Fitting a minibinder to a GNAT acetyltransferase domain

The chemical problem at this site is to satisfy two kinds of surface at once. An exposed strand offers backbone groups that need hydrogen-bond partners, while the neighbouring helix and loops present hydrophobic side chains bordered by charged and polar ones. The target is an acetyltransferase (GNAT) domain-containing protein from Prosthecobacter. All structures and outcomes here are computed predictions, not experimental measurements.

Target sequence: MAEIYRLCIEGADWMPTKAQAAADFHRDSAGERQFVVEIEKEVLGFISVWEPDAFIHLLFVHPRYQGVGVGTLLLEGLIQHVSPPWRLKCVCANRRAREFYQKRGWRWLEQGLSEGDPYDLLEFGCAG

Starting binder, 79 residues: QRRLFELAIRIFARLYARFGGRVITLYEYDANDDDSDAWFSLELSRLYGDDDADGYEASVYYNGRRYTFFFFLFEEFRR

Predicted complex (target, then binder):
């Protein structure tokens, strides 16, 4: 888990180097539920959720396995445990993630800044 | 569940040549659990020999239930 988190952070060219250096999986995921996809002994990706708000804090896929549907599988698995609507913050510089969510029917709620970095607040699902 | 099974099968077909693995597992992580039980797993078993297009039996465990599927591995799932 922490290794995949670190690898994704290191490969995130849209993330400031200072934020990359400050990343700490255990601190950043404290109090959240984590769901994992694994083949044999190798973790393909994970999702970390703050369940009280149905807020997806982390959705990370091992760089080696990106582009084959692991992110979608994580979301389909999440439906089994945490009901939509879900929300997340997607840093605007993260073009790949933005495209991923757009293709899957996530909608924009608003824009904001996180330590000077613009992000979009996205929501999936509408029960009513 | 149909979508989950379909996605898992598609992912495995795309990555089969890279892993050589036979089981894909979805579980909730618990650092204090010595023996975590998966709520979903898919295991492949070969039905045919090594030399030709191979038939597979997929055994899916989902929330205490077991399902069996048969399929052939085709390159059309991933290029």
């Amino acid at each position: 888990m922490a290794e995949i988190y670190r690898l994704c952070i290191e490969g995130a060219d849209w993330m400031p180097t200072k934020a990359q250096a400050a990343a700490d999986f255990h601190r950043d995921s404290a109090g959240e539920r984590q769901f994992v996809v694994e083949i044999e002994k190798e973790v393909l990706g994970f999702i970390s959720v703050w369940e009280p708000d149905a807020f997806i804090h982390l959705l990370f896929v091992h760089p080696r396995y990106q582009g084959v549907g692991v992110g979608t599988l994580l979301l389909e698995g999440l439906i089994q445990h945490v009901s939509p609507p879900w929300r997340l913050k997607c840093v605007c510089a993260n073009r790949r993630a933005r495209e991923f969510y757009q293709k899957r029917g996530w909608r924009w709620l608003e824009q904001g800044l996180s330590e000077g970095d613009p992000y979009d607040l996205l929501e999936f699902g509408c029960a009513g | 569940q149909r979508r989950l099974f379909e996605l898992a099968i598609r992912i495995f077909a795309r990555l089969y040549a890279r892993f050589g693995g036979r089981v894909i597992t979805l579980y909730e992580y618990d650092a204090n659990d010595d023996d975590s039980d998966a709520w979903f797993s898919l295991e492949l078993s070969r039905l045919y020999g090594d030399d030709d297009a191979d038939g597979y039996e997929a055994s899916v465990y989902y929330n205490g239930r077991r399902y069996t599927f048969f399929f052939f591995l085709f390159e059309e799932f991933r290029r």

The binder lays its first strand alongside the target's strand and its first helix against the target's helix and loops. Every mutation is in the binder. Each variant is made from, and compared with, the best design so far, called the template.

Q: Is predicted binding lower or higher after I24L?

A: Higher. In the binder's first strand, Ile24 rests against the target's Val37 and Ile39. Leucine keeps both and also reaches Leu73 on the target's helix. Branching farther from the backbone probably lets it bridge the hydrophobic faces of strand and helix. This variant becomes the template.

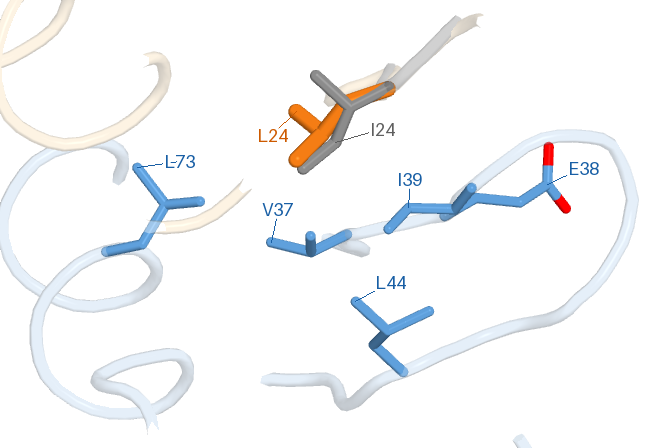
I24L near the target's Val37, Ile39 and Leu73, with the old side chain gray, the new one orange and target residues blue. The close-ups each come from a single predicted structure, whose polar contacts are dashed; the text counts only contacts that most of the models share.

Q: Would swapping the template for the Y16L, G20F, R22G variant improve predicted binding?

A: No, it's a lateral change, and the template stays. Binder positions 16, in the helix, and 20, in the following loop, make no lasting contact before or after. Gly22 only grazes the target's Glu40, so Arg22's backbone hydrogen bond to that residue appears dispensable.

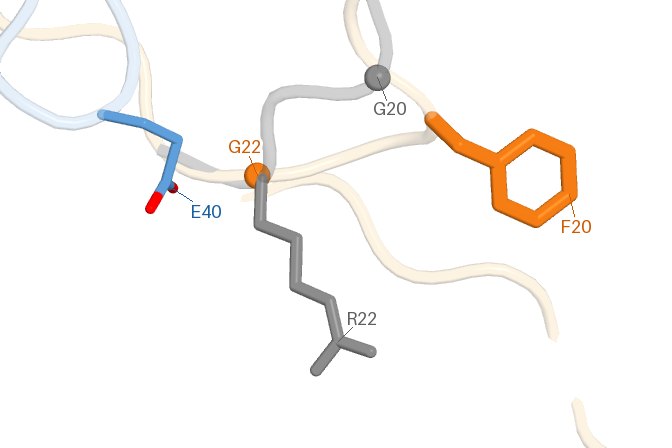
R22G and G20F, shown with the target's Glu40.

Q: If R3A, G21L and V23I were adopted, would they be worth keeping?

A: No, predicted binding declines, and the binder can no longer be placed reliably. Alanine cannot form the salt bridge from the binder's Arg3 to the target's Glu76. The other mutations add bulk near the target's Glu40, which loop residue Gly21 brushes and strand residue Val23 holds through backbone hydrogen bonds. Any of them could be responsible.

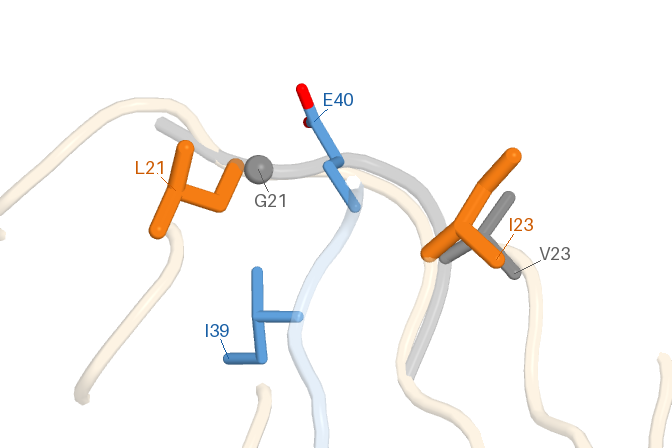
V23I and G21L beside the target's Ile39 and Glu40.

Q: Is the V23T, L26A, Y62F variant predicted to be a stronger or weaker binder than the template?

A: Neither, about on par, so it is set aside. Thr23 adds a side-chain hydrogen bond to the target's Glu40. Ala26 largely gives up leucine's contact with the target's Val37 and Leu73, and Phe62, in the third strand, touches the target's Gln80 without tyrosine's hydrogen bond. The binder's Trp39 also loses its hydrogen bond to the target's His81. Gains and losses may cancel.

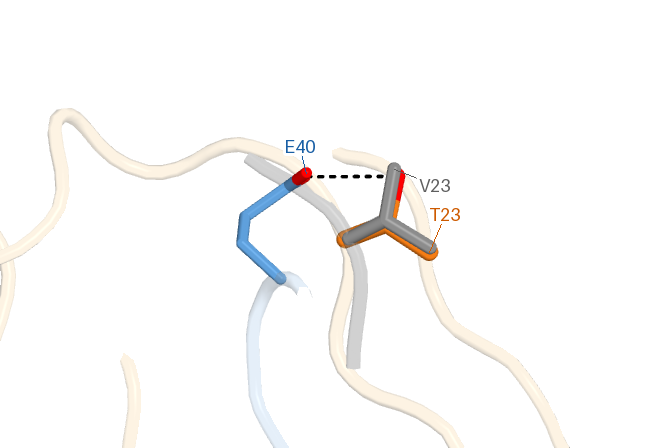
V23T next to the target's Glu40.

Q: Does predicted binding survive R3K, L7E and E28D intact?

A: No, it weakens sharply, leaving no dependable model of the complex. The binder's Leu7 lies against Thr72, Leu73 and Glu76 of the target's helix, so glutamate would put a negative charge beside both a hydrophobic patch and another acid. That is the likeliest culprit, although the shorter Lys3 and Asp28 could also strain the salt bridges to the target's Glu76 and Arg33, respectively.

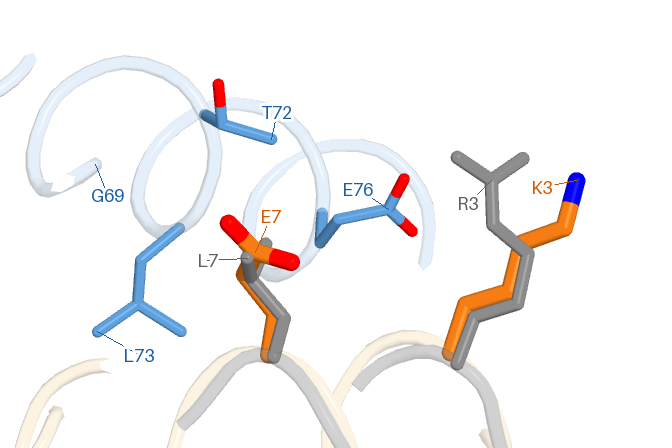
L7E and R3K facing the target's Thr72, Leu73 and Glu76.

Q: Is predicted binding lower or higher after R14F, L15K and L26F?

A: Lower, and the binder's position becomes uncertain. In the template's helix, Arg14 hydrogen-bonds to the backbone of the target's Val68, and Leu15 covers its side chain. Phenylalanine cannot donate that bond, and lysine brings charge to a nonpolar contact. Phe26 may also be too bulky for leucine's place against the target's Val37 and Leu73. These effects cannot be separated.

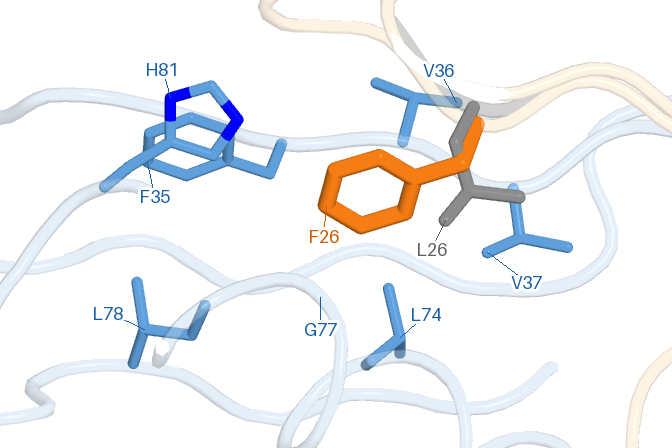
L26F near the target's Phe35, Val37 and Gly77.

Q: Would swapping the template for the L7V, R22H, D33A variant improve predicted binding?

A: Yes, an improvement, and all three mutations are carried forward. Val7 keeps leucine's contacts with the target's Thr72 and Leu73 but withdraws from Glu76. His22 lies against the target's Glu40 and hydrogen-bonds through its side chain, where arginine uses its backbone. Binder loop position 33 stays off the interface. Elsewhere, the binder's Leu15 leaves the target's Val68 and its Arg18 nears the like-charged target Arg64, so the contacts do not clearly explain the gain.

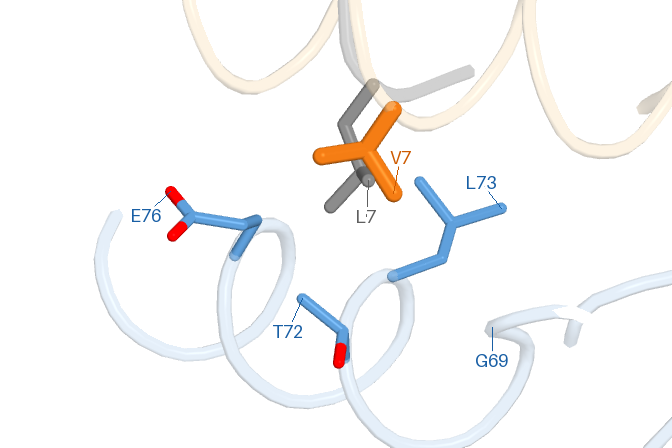
L7V opposite the target's Thr72, Leu73 and Glu76.

Q: If H22G, W39Y and N63R were adopted, would they be worth keeping?

A: Yes, predicted binding improves, and this becomes the template. Gly22 gives up histidine's hydrogen bond to the target's Glu40, while the binder's Val23 regains a backbone bond there and its Phe19 reaches the target's Glu42. In the second strand, Trp39 spans the target's Gly77, Gln80 and His81, whereas tyrosine touches only His81. Loop residue Arg63 just reaches the target's Gln80. A more flexible loop may help the strand settle, but no mutation can be credited alone.

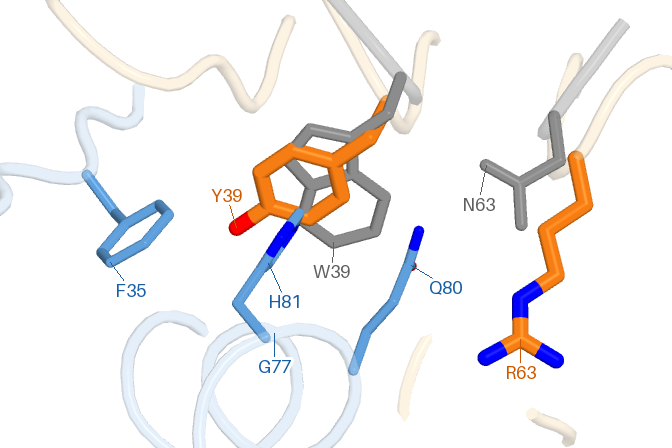
W39Y and N63R near the target's Gly77, Gln80 and His81.

Q: Is the F12N, Y39L variant predicted to be a stronger or weaker binder than the template?

A: Much weaker, with no trustworthy placement on the target. The binder's Phe12 reaches from the helix to the target's Ile39, and its Tyr39 leans on the target's His81. Both rings disappear. Polar asparagine seems especially ill suited to covering an isoleucine, though either loss may contribute.

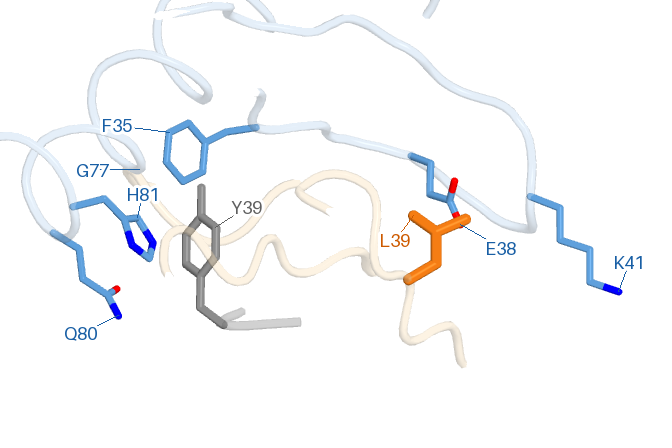
Y39L overlaid on the template's pose, with the target's Phe35, Gln80 and His81.

Q: Does predicted binding survive R3L, R18G and L24E intact?

A: No, it drops steeply, and the binding mode is unresolved. Glu24 would bury a charge among the target's Val37, Ile39 and Leu73, probably the heaviest cost. Leu3 also forfeits the salt bridge to the target's Glu76, while Gly18 removes the side chain that meets the target's Tyr65 and may loosen the binder's helix.

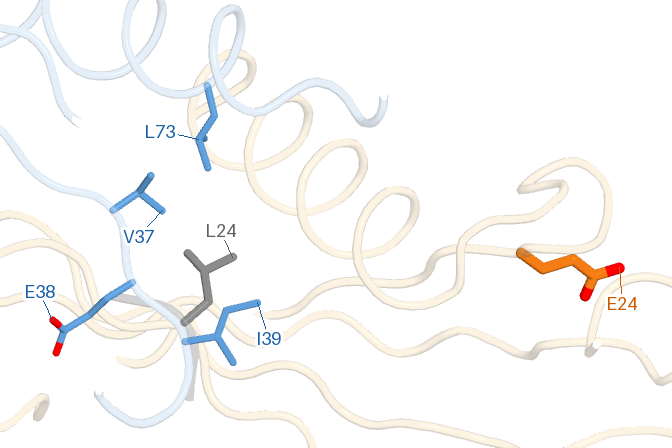
L24E overlaid on the template's pose, among the target's Val37, Ile39 and Leu73.

Q: Is predicted binding lower or higher after F19G, G21R and E28P?

A: Far lower. Gly19 abandons the contacts that phenylalanine makes from the binder's helix to the target's Ile39, Glu42 and Tyr65. Arg21 loses glycine's faint contact with the target's Glu40. Pro28 still touches the target's Phe35 but lacks glutamate's salt bridge to Arg33. The missing ring and the proline within a strand are both plausible causes.

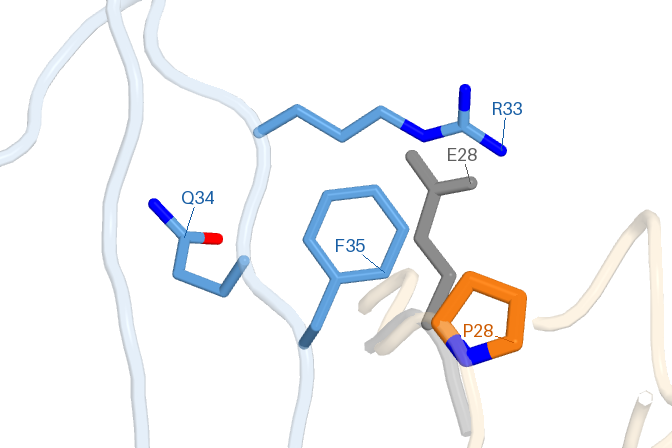
E28P beside the target's Arg33, Gln34 and Phe35.

Q: Would swapping the template for the Y27R, Y39F variant improve predicted binding?

A: No, it's a lateral change and is not kept. Arg27 preserves the backbone pairing with the target's Val36, trading tyrosine's contacts with Val36 and Glu38 for a salt bridge to Glu38. Phe39 keeps the target's His81 and adds Phe35 and Gly77, while the binder's Leu26 slips off the target's Leu73. The hydroxyl of Tyr39 appears unnecessary.

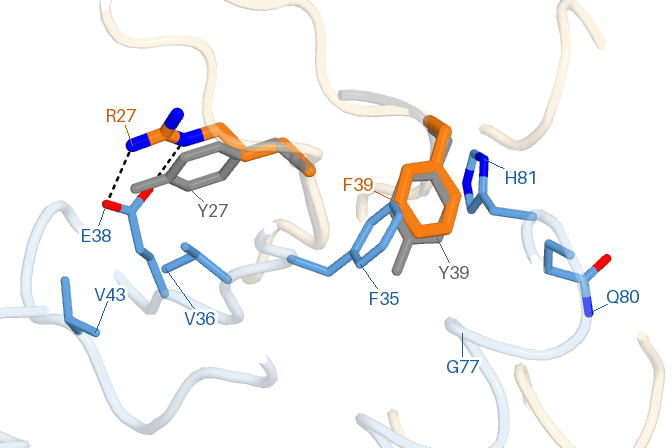
Y27R and Y39F with the target's Phe35, Val36, Glu38 and His81.

Q: If I11T and E28S were adopted, would they be worth keeping?

A: Yes, predicted binding improves, and both enter the template. In the helix, Thr11 retains isoleucine's contacts with the target's Val70 and Leu73 but releases Val68 and Gly69. Ser28 replaces the salt bridge to the target's Arg33 with a hydrogen bond and stays against Phe35. The binder's Val7 now reaches the target's Glu76, so smaller side chains may let the helix sit closer, though neither mutation is tested alone.

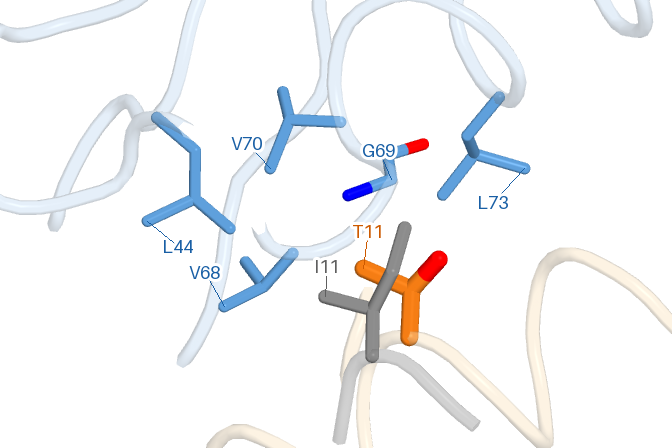
I11T near the target's Val68, Gly69, Val70 and Leu73.

Q: Is the A8V, V23I, R63E variant predicted to be a stronger or weaker binder than the template?

A: Weaker. Val8 touches the target's Leu73, as alanine does, but the binder's Leu24 loses that contact, hinting that the larger helix residue crowds it out. Ile23 keeps valine's backbone bonds to the target's Glu40, and Glu63 drops arginine's marginal contact with the target's Gln80. Both variants containing Ile23 fare worse, but each carries other mutations.

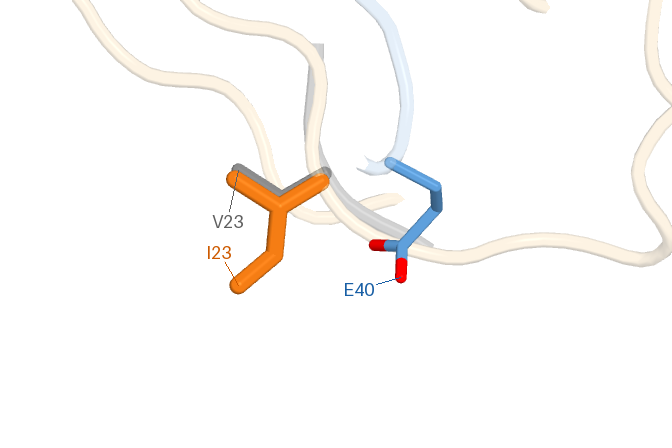
V23I alongside the target's Glu40.

Q: Does predicted binding survive T25V intact?

A: No, it weakens. In the binder's first strand, both residues pair with the backbone of the target's Glu38, so the contacts do not explain the decline. Valine has nearly threonine's shape, which suggests that the hydroxyl matters, perhaps by keeping this spot hydrated near the acidic side chain.

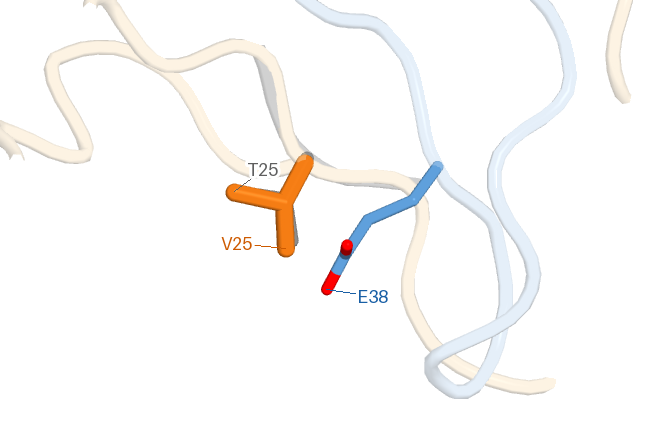
T25V across from the target's Glu38.

Q: Is predicted binding lower or higher after S28P and Y29A?

A: Lower. Pro28 stays against the target's Phe35 but loses serine's hydrogen bond to Arg33. Ala29 keeps the backbone pairing with the target's Gln34 but cannot reach Met1 as tyrosine does, and the binder's Tyr39 leaves the target's His81. A new salt bridge from the binder's Asp30 to the target's Arg33 apparently fails to compensate.

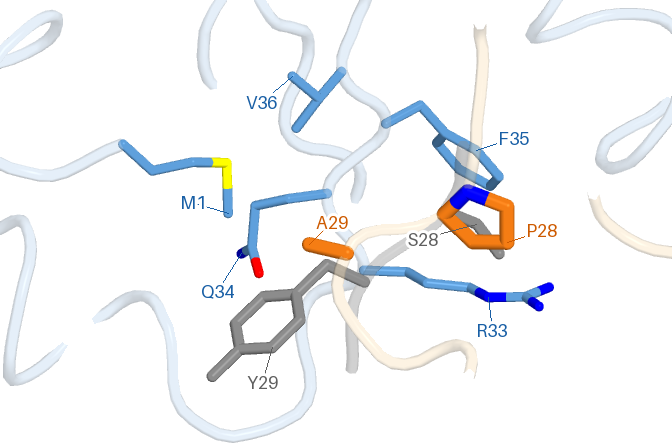
Y29A and S28P near the target's Met1, Arg33, Gln34 and Phe35.

Q: Would swapping the template for the S28P variant improve predicted binding?

A: No, a setback, so proline is harmful even with the binder's Tyr29 retained. The hydrogen bond to the target's Arg33 again disappears while the Phe35 contact remains, and the binder's Leu26 leaves the target's Leu73. Proline has no backbone NH and restricts backbone angles, so it probably distorts the strand as well.

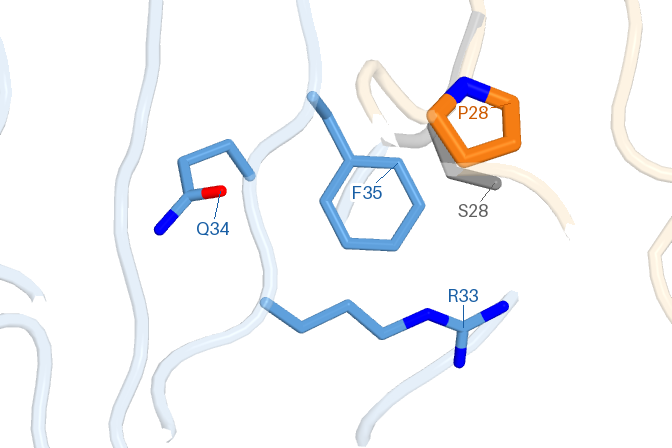
S28P with the target's Arg33, Gln34 and Phe35.

Q: If F40L and E43R were adopted, would they be worth keeping?

A: Not especially; predicted binding barely changes, and the template stays. Both positions lie in the binder's second strand and do not engage the target before or after, which probably explains why even a charge reversal is tolerated.

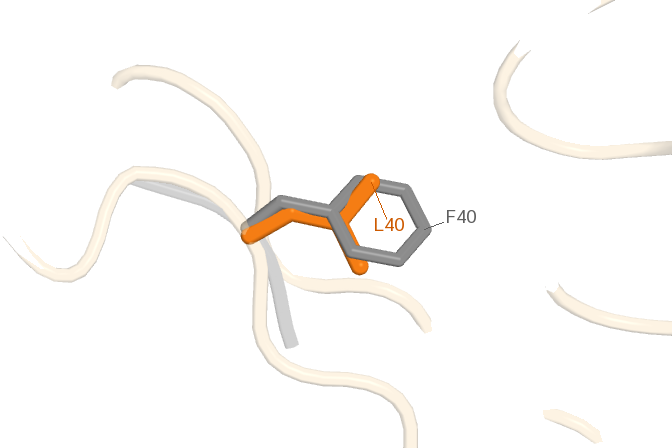
F40L, with no target residue close enough to be drawn.

The best design overall is the template established by I11T and E28S. It differs from the start by L7V, I11T, R22G, I24L, E28S, D33A, W39Y and N63R, and is predicted to bind far better, with a confidently modelled interface.

Final binder: QRRLFEVAIRTFARLYARFGGGVLTLYSYDANADDSDAYFSLELSRLYGDDDADGYEASVYYRGRRYTFFFFLFEEFRR

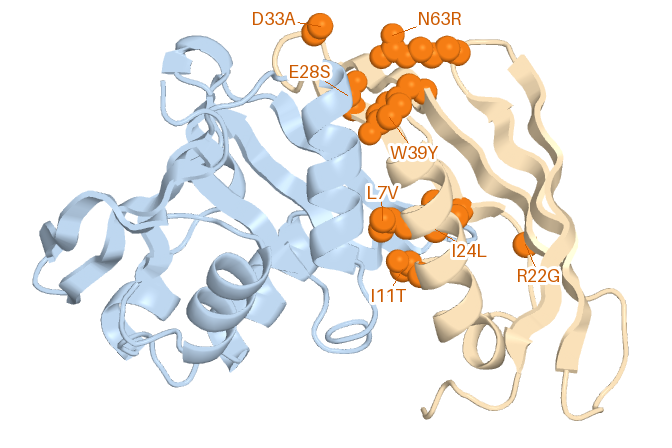
The final complex, with the target pale blue, the binder pale orange and side chains that differ from the start as orange spheres.

The predictions favor a binder whose residues 23, 25, 27 and 29 pair with the backbone of the target's Glu40, Glu38, Val36 and Gln34. Along that strand they prefer threonine to valine at 25, and a small polar residue at 28 that can hydrogen-bond to the target's Arg33. The clearest side-chain preference is leucine at 24, bridging the target's Val37, Ile39 and Leu73.

The remaining preferences rest on combined mutations and are less certain. The favored helix presents compact side chains at 7, 8 and 11 to the target's Leu73, and phenylalanines at 12 and 19 to its Ile39. Binder Arg3 pairs with the target's Glu76, while binder Arg14 and Leu15 hold the target's Val68. An aromatic ring at binder position 39 meets the target's His81.

The predictions argue most directly against proline at binder position 28. They also caution against charge at 7, 15 or 24, extra bulk at 8, 23 or 26, and stripping the rings from 12, 19 or 39.